Student: The target is a phosphohistidine phosphatase from Marinoscillum, possibly just one domain of it. Its sequence is: MVKNLYLLRHGQAEYGFQGSDFDRSLTVNGVIQLRSLGQAMKLKSFYPDKVYCSTANRTQQTAEIFTEELDYTLPVHYMEEIYEASVRTLFELITKQDEADSVILIIGHNPGISYLYDYLTSANFGDMTPGELVRIEFEDLAWSEISKGVGFKKTI

The starting design is an 89-residue minibinder: SEEEYEELVKRAYRVFNAINMAIDDEDLGLSEEYKEYLKELAALLAEEMKALESAVLEGLMGTAIYDRAFNRLAEKVEEYKEEIERAVS

Computed backbone of the complex, before any changes:
């Protein structure tokens, strides 16, 4: 049985040292990034069993745009815990997924999602860029059996 | 404690992201040499975050290895927070 984890970093966001980081919005370019990504993934019939997303404004905007382009009709699970999450928090979310679900998307933030990606693949791919979507495949493993380095990077 | 770990990670995120926003903000007028210095700080902070996260994922909370990683990251978070606050003020 094959499981796929997708990690999406929110699109390019506005700079703001006087406002709350939590409330920062996507730039126009960030919106375009996610529309283009969503259209490309729609053509591939991408349709995750579960979508988990940080509650920060830029990640909510990312999810809204991306799921609209996908014609995705299942709920997005907005979780405050994903905002500025430790890698352990993200890892535990993955290991607790229902075995009936084979495709999971998490929308989050650097540096945690990038390190999670490197941890699961035993790689050093560096930081994900804004709006970047990556795919990790796990072969013949339960979600609860996932550990360091057992995932394979696959093309999206 | 678990709460201290999670709070330190959040503080590290905020400083890491503040550094990278300053690098990308053309309106700040930072020199290319100073931007390269900030990139170096962000990389060092990320390495200290990785060290702490690795210790936690390996079940080492409560050990000297974890305590050293925690204290190193906490020190860098405060040091780099002060640096970025000066740069953007």
């Amino acid at each position: 049985m094959v499981k796929n984890l997708y990690l999406l970093r929110h699109g390019q966001a506005e700079y703001g040292f006087q406002g709350s980081d939590f409330d920062r919005s996507l730039t126009v370019n960030g919106v375009i990034q996610l529309r283009s990504l969503g259209q490309a993934m729609k053509l591939k019939s991408f349709y995750p069993d579960k979508v988990y997303c940080s509650t920060a404004n830029r990640t909510q905007q990312t999810a809204e745009i991306f799921t609209e382009e996908l014609d995705y009709t299942l709920p997005v699970h907005y979780m405050e815990e994903i905002y500025e999450a430790s890698v352990r928090t993200l890892f535990e979310l993955i290991t607790k997924q229902d075995e009936a679900d084979s495709v999971i998307l998490i929308i989050g933030h650097n540096p945690g999602i990038s390190y999670l990606y490197d941890y699961l693949t035993s790689a050093n791919f560096g930081d994900m860029t804004p709006g970047e979507l990556v795919r990790i495949e796990f072969e013949d493993l339960a979600w609860s059996e996932i550990s360091k380095g057992v995932g394979f990077k696959k093309t999206i | 404690s678990e709460e201290e770990y999670e709070e330190l990670v959040k503080r590290a995120y905020r400083v890491f992201n503040a550094i990278n926003m300053a690098i990308d903000d053309e309106d700040l007028g930072l020199s290319e040499e100073y931007k390269e210095y900030l990139k170096e700080l962000a990389a060092l902070l990320a390495e200290e975050m990785k060290a702490l996260e690795s210790a936690v994922l390996e079940g080492l909370m409560g050990t000297a290895i974890y305590d050293r990683a925690f204290n190193r990251l906490a020190e860098k978070v405060e040091e780099y927070k002060e640096e970025i606050e000066r740069a953007v003020s």

What is the site like?

Tutor: The target offers helical stretches around V87, R88, P111, Y115, D118 and Y119, and loops carrying Y15, F17, R24 and E84 to S86. The binder meets these mainly with its first two helices. Every structure and change in binding here is a prediction, not a measurement.

Student: The first trial is F16Q+E53K. Binder F16 rests on target P111, while E53 touches S86 and Y115 and hydrogen-bonds to the backbone of V87. Any predicted binding penalty?

Tutor: Yes, a large one. No reliable pose emerges, so new contacts are unknown. Losing a ring against proline could hurt, as could a positive charge near target R88.

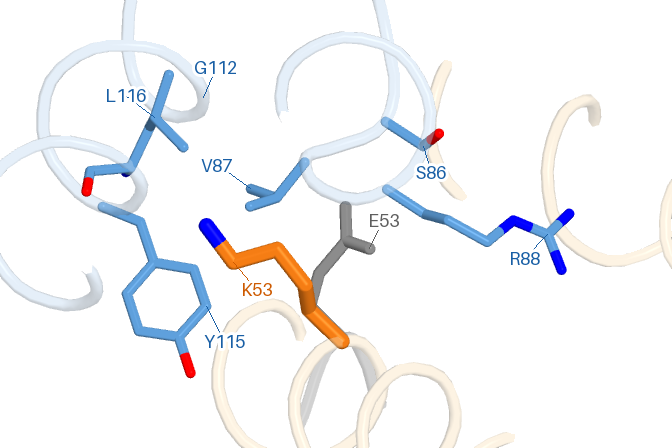
E53K laid onto the earlier design's pose near target V87, R88 and Y115, with the old side chain gray, the new one orange and target residues blue. Here and below, any dashes link polar atoms that lie close in one sampled model; only those that persist from model to model count as bonds in the text.

Student: Would E53Y+S54D tighten or loosen the modelled grip? Binder E53 has that backbone bond, and S54 only grazes target Y115.

Tutor: Loosen it greatly. D54 gains a hydrogen bond to Y115, but Y53 lies against V87 and Y115 without the backbone bond, and binder E6 loses its salt bridge to target R88. Those losses may outweigh the gain.

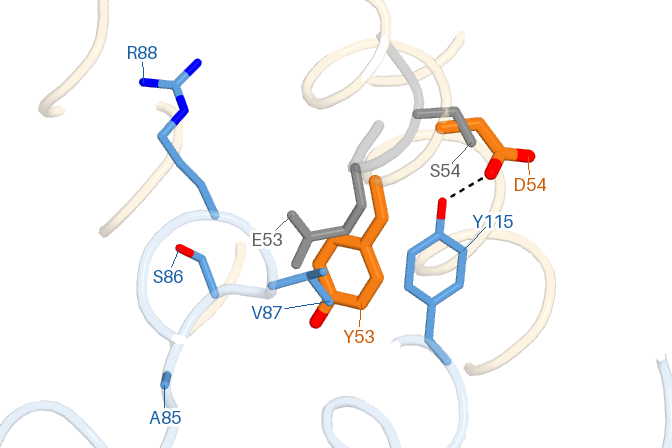
E53Y+S54D beside target V87, R88 and Y115.

Student: Your verdict on F16H+L57R: help, hindrance or neither? Binder F16 covers target P111, and L57 nestles among R88, F91 and Y119.

Tutor: A major predicted hindrance, with no trustworthy pose. Both substitutions make hydrophobic contacts more polar, and an arginine at 57 might be repelled by target R88.

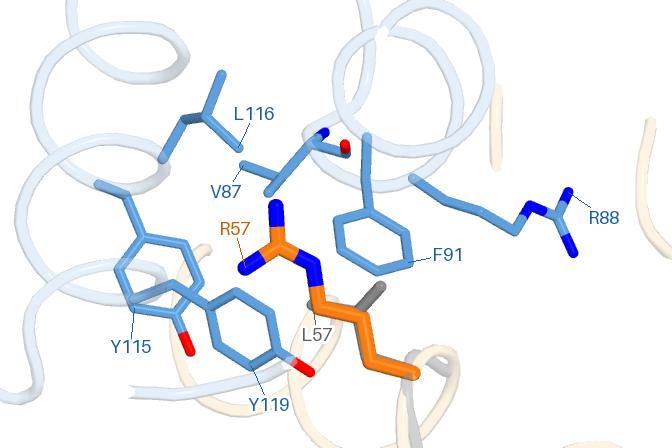
L57R laid onto the earlier design's pose, near target R88, F91 and Y119.

Student: In helix 2, binder K50 leans on target Y115 and V56 on R88. Would K50R+V56I hurt the grip?

Tutor: No, it is predicted to improve it. R50 keeps Y115 and adds a salt bridge to target D118, while I56 still touches R88. Arginine's reach and broad charged tip are a plausible cause, though the substitutions aren't separated. This becomes the best design so far.

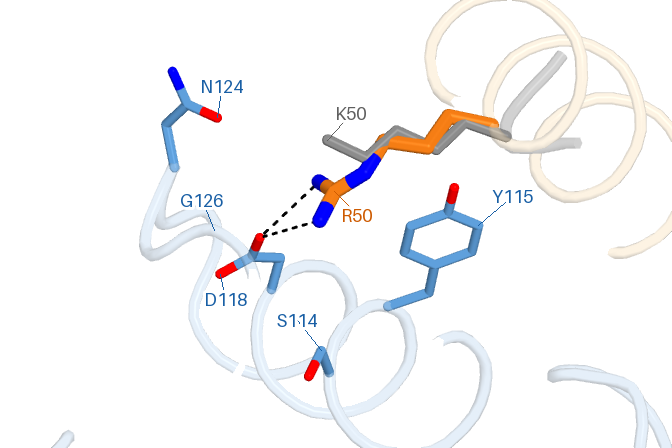
K50R beside target Y115 and D118.

Student: Building on that, is the predicted effect of D25Q+L57V positive, negative or null? Binder D25, in a loop, touches target Y15, and L57 touches V87, R88, F91 and Y119.

Tutor: Negative. Both new residues keep the same partners, though binder L28 loses target F17. The shorter valine may fill its hydrophobic patch less well, but the contacts don't settle it.

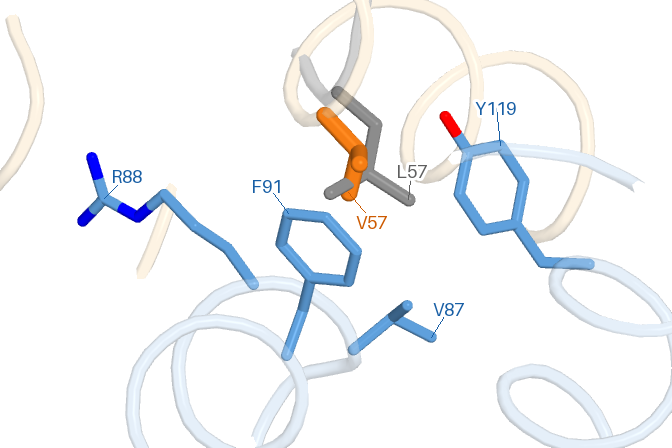
L57V among target V87, R88, F91 and Y119.

Student: Binder D24 touches target Y15, and R50 has its bridge to D118. Any penalty from D24N+R50S?

Tutor: Yes, a predicted penalty. N24 retains Y15, but S50 hardly reaches Y115 and the bridge is gone. That makes the short, uncharged serine the likelier cause.

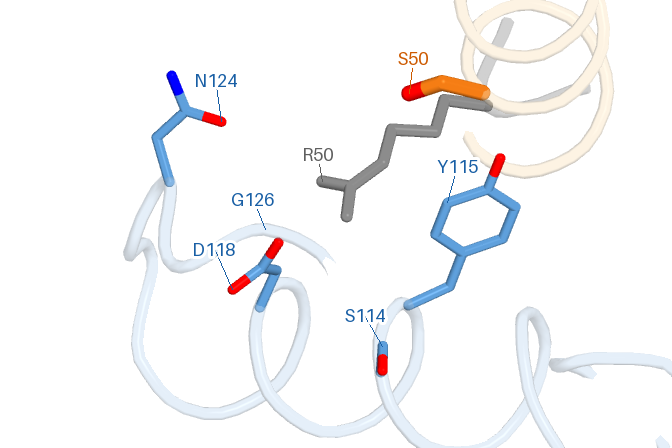
R50S near target Y115 and D118.

Student: In helix 1, binder F16 sits on target P111, and A18 just brushes F17. Would F16I+A18V tighten or loosen the grip?

Tutor: Loosen it sharply, in the model. The contacts don't explain why, since I16 still meets P111 and V18 still brushes F17. A flat ring may suit proline better, and both new residues are beta-branched, which helices tend to disfavor.

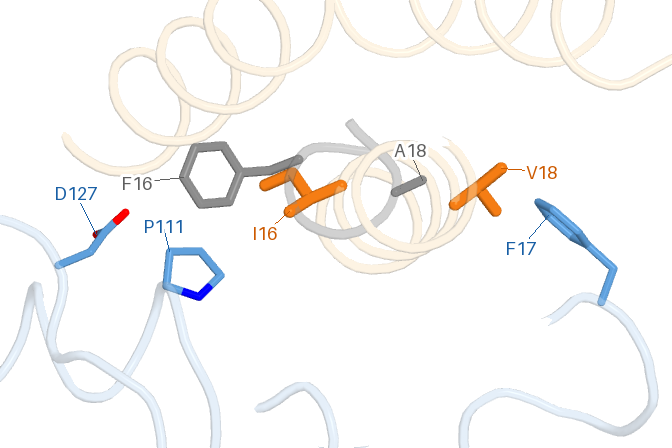
F16I+A18V near target F17 and P111.

Student: What's your verdict on R14K+M21F? Binder R14 lies along target E84 and forms a salt bridge with it, while M21 touches Y15, F17 and R24.

Tutor: A large predicted hindrance. K14 keeps the bridge but not the packing. F21 loses target F17, as do binder L28 and V88. A rigid ring may fit this loop less well than flexible methionine.

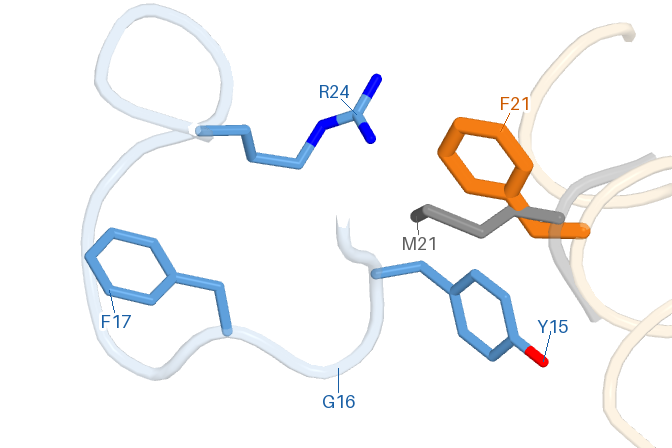
M21F beside target Y15, F17 and R24.

Student: Binder Y5 rests against target S86 and R88, and E53 bonds to the V87 backbone. Would Y5R+E53F hurt?

Tutor: Yes, predicted binding weakens greatly. R5 puts a positive charge close to target R88, and binder E2 loses its salt bridge there. F53 touches V87 and Y115 but cannot make the side-chain hydrogen bond. Either change could be responsible.

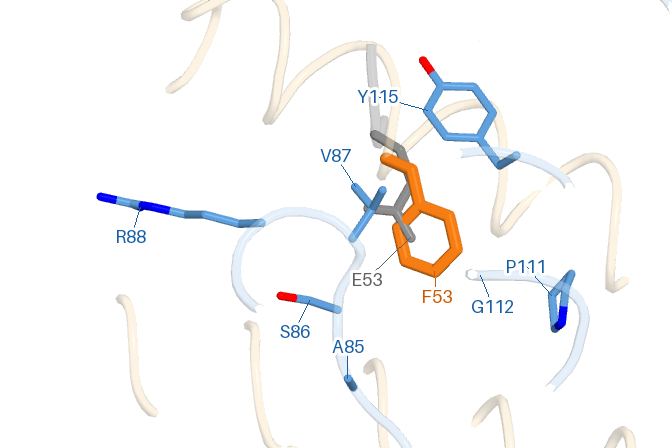
E53F near target V87, R88 and Y115.

Student: Is the predicted effect of Y13V+M21Y positive, negative or null? Binder Y13 lies against target S86, P111 and G112, and M21 against Y15, F17 and R24.

Tutor: Strongly negative. V13 touches E84 and P111 but loses S86 and G112, and Y21 keeps only Y15. Binder N17 also loses its hydrogen bond to the target's N110 backbone. Valine is probably too small to replace the tyrosine, and a ring at 21 again misses F17.

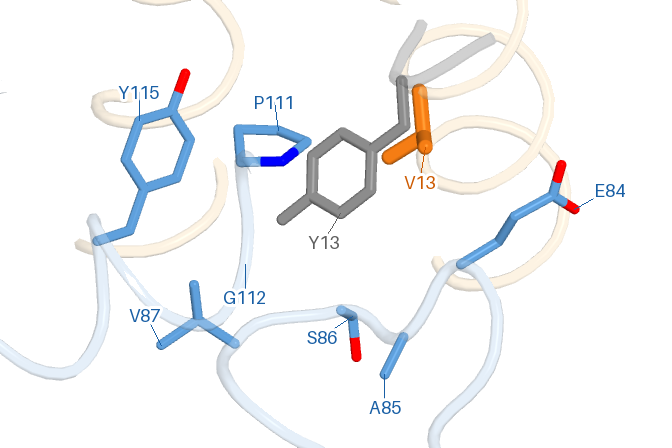
Y13V among target E84, S86, P111 and G112.

Student: Binder E2 forms a salt bridge with target R88, as R50 does with D118. Any penalty from E2Q+R50L?

Tutor: Yes, a heavy one is expected. Q2 scarcely meets R88, and L50 keeps Y115 but not D118. Binder E6 also loses its bridge to R88, so lost charge pairing is the likely reason.

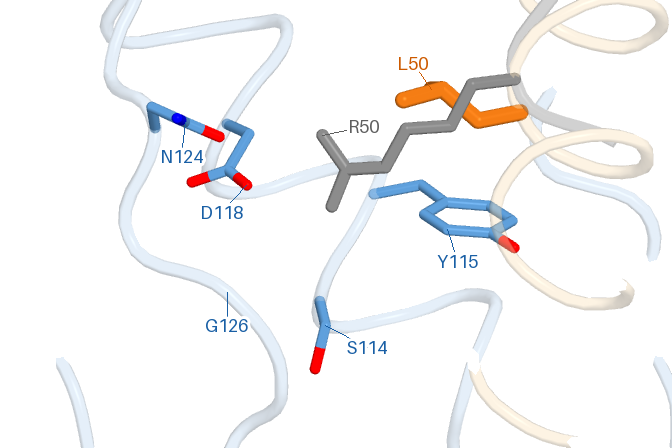
R50L, from E2Q+R50L, near target Y115 and D118.

Student: Would R14M+R50L tighten or loosen the grip? Binder R14 pairs with target E84, and R50 with D118.

Tutor: Loosen it a great deal, by prediction. M14 only skims E84, L50 touches just Y115, and the bridge from binder E6 to target R88 goes again. Hydrophobic side chains seem poor partners for these acids, though neither substitution is tested alone.

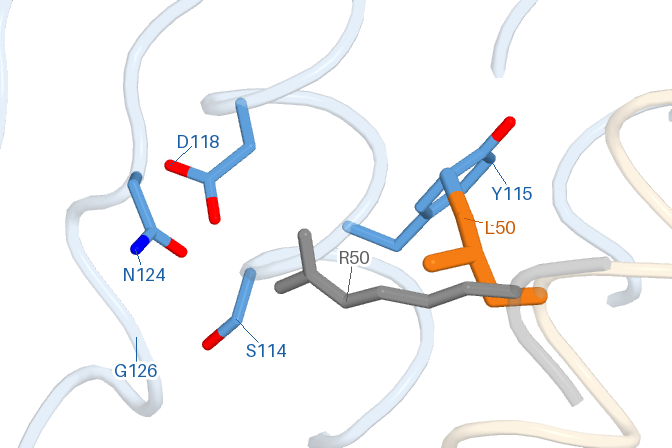
R50L, from R14M+R50L, near target Y115 and D118.

Student: Your verdict on Y13M+E58D? Binder Y13 contacts target S86, P111 and G112, while E58 is only just within reach of K148.

Tutor: A large computed hindrance. M13 touches E84, A85, S86 and P111 but loses G112, and D58 stays peripheral. Binder L28 loses target F17, and L57 loses V87. Tyrosine's shape and hydroxyl may matter more than simply having many neighbors.

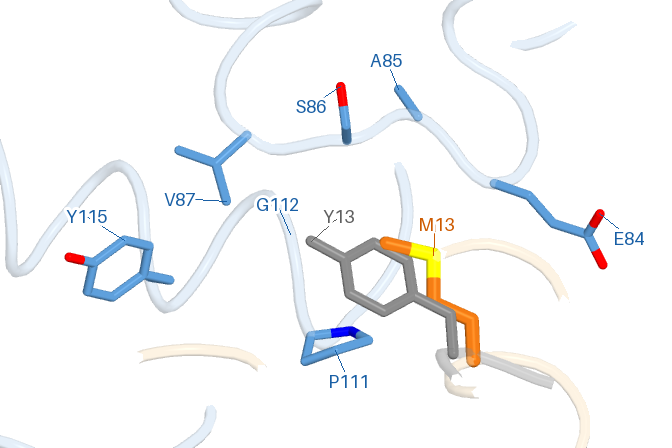
Y13M among target E84, A85, S86 and P111.

Student: Binder E53 bonds to the backbone of target V87, and S54 has no lasting contact. Would E53Q+S54Y hurt the grip?

Tutor: No, the model has it improving. Q53 preserves the bond, and Y54 lies against target Y115 and Y119 while hydrogen-bonding to the Y115 backbone. Binder Y13 also regains a bond to the target's A85 backbone. The added aromatic surface probably helps, and so might glutamine, whose amide can donate as well as accept hydrogen bonds. This is now the best design so far.

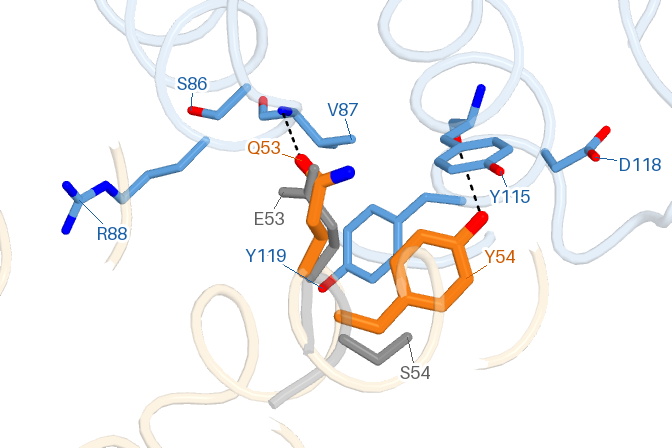
E53Q+S54Y beside target V87, Y115 and Y119.

Student: On that design, is the predicted effect of A46S+I56V positive, negative or null? Binder A46 lightly brushes target Y115, and I56 touches R88.

Tutor: Positive, so both are kept. S46 gains a hydrogen bond to Y115, the likelier source of the improvement. V56 restores the starting residue and still touches R88, which suggests isoleucine isn't essential there.

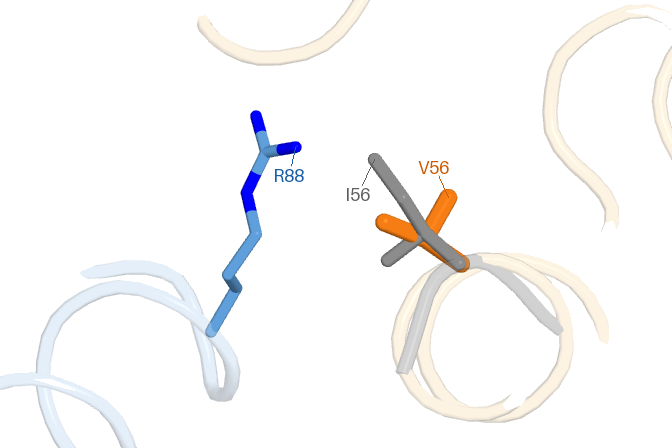
I56V beside target R88.

Student: Which design is best overall?

Tutor: That last one, which differs from the start by A46S+K50R+E53Q+S54Y. It has a confidently modelled interface and is predicted to bind far better than the start. Its sequence is: SEEEYEELVKRAYRVFNAINMAIDDEDLGLSEEYKEYLKELAALLSEEMRALQYAVLEGLMGTAIYDRAFNRLAEKVEEYKEEIERAVS

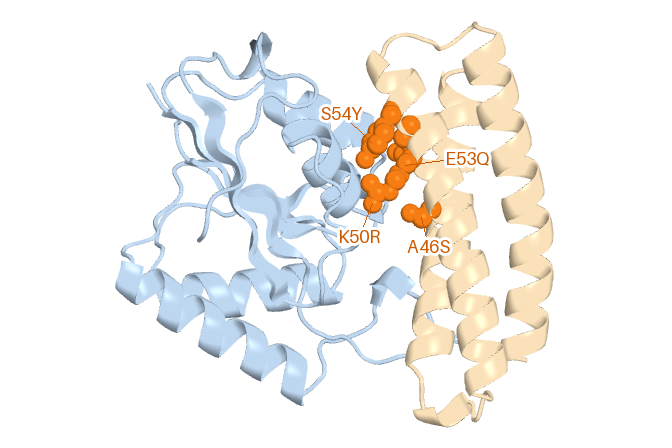
The final complex, with the target pale blue, the binder pale orange and side chains that differ from the start as orange spheres.

Student: So what does this target want from a binder?

Tutor: Since the substitutions come in pairs, single-position lessons are inferences. On binder helix 1, the predictions favor acidic E2 and E6, with Y5, around target R88, and R14 against target E84. They favor aromatic Y13 and F16 over target P111, and flexible M21 at the target's Y15 and F17 loop.

On helix 2, they favor surrounding target Y115 with a small hydroxyl at 46, an arginine at 50 that also reaches D118, and a tyrosine at 54 that also meets Y119. Position 53 appears to need a hydrogen-bonding side chain such as glutamine for the target's V87 backbone, and 57 a leucine for the patch around target F91. Valine or isoleucine serves at 56.

The predictions argue against new positive charges near target R88, neutral replacements for the salt-bridging residues, rings at binder positions 21 and 53, and giving up Y13, F16 or L57.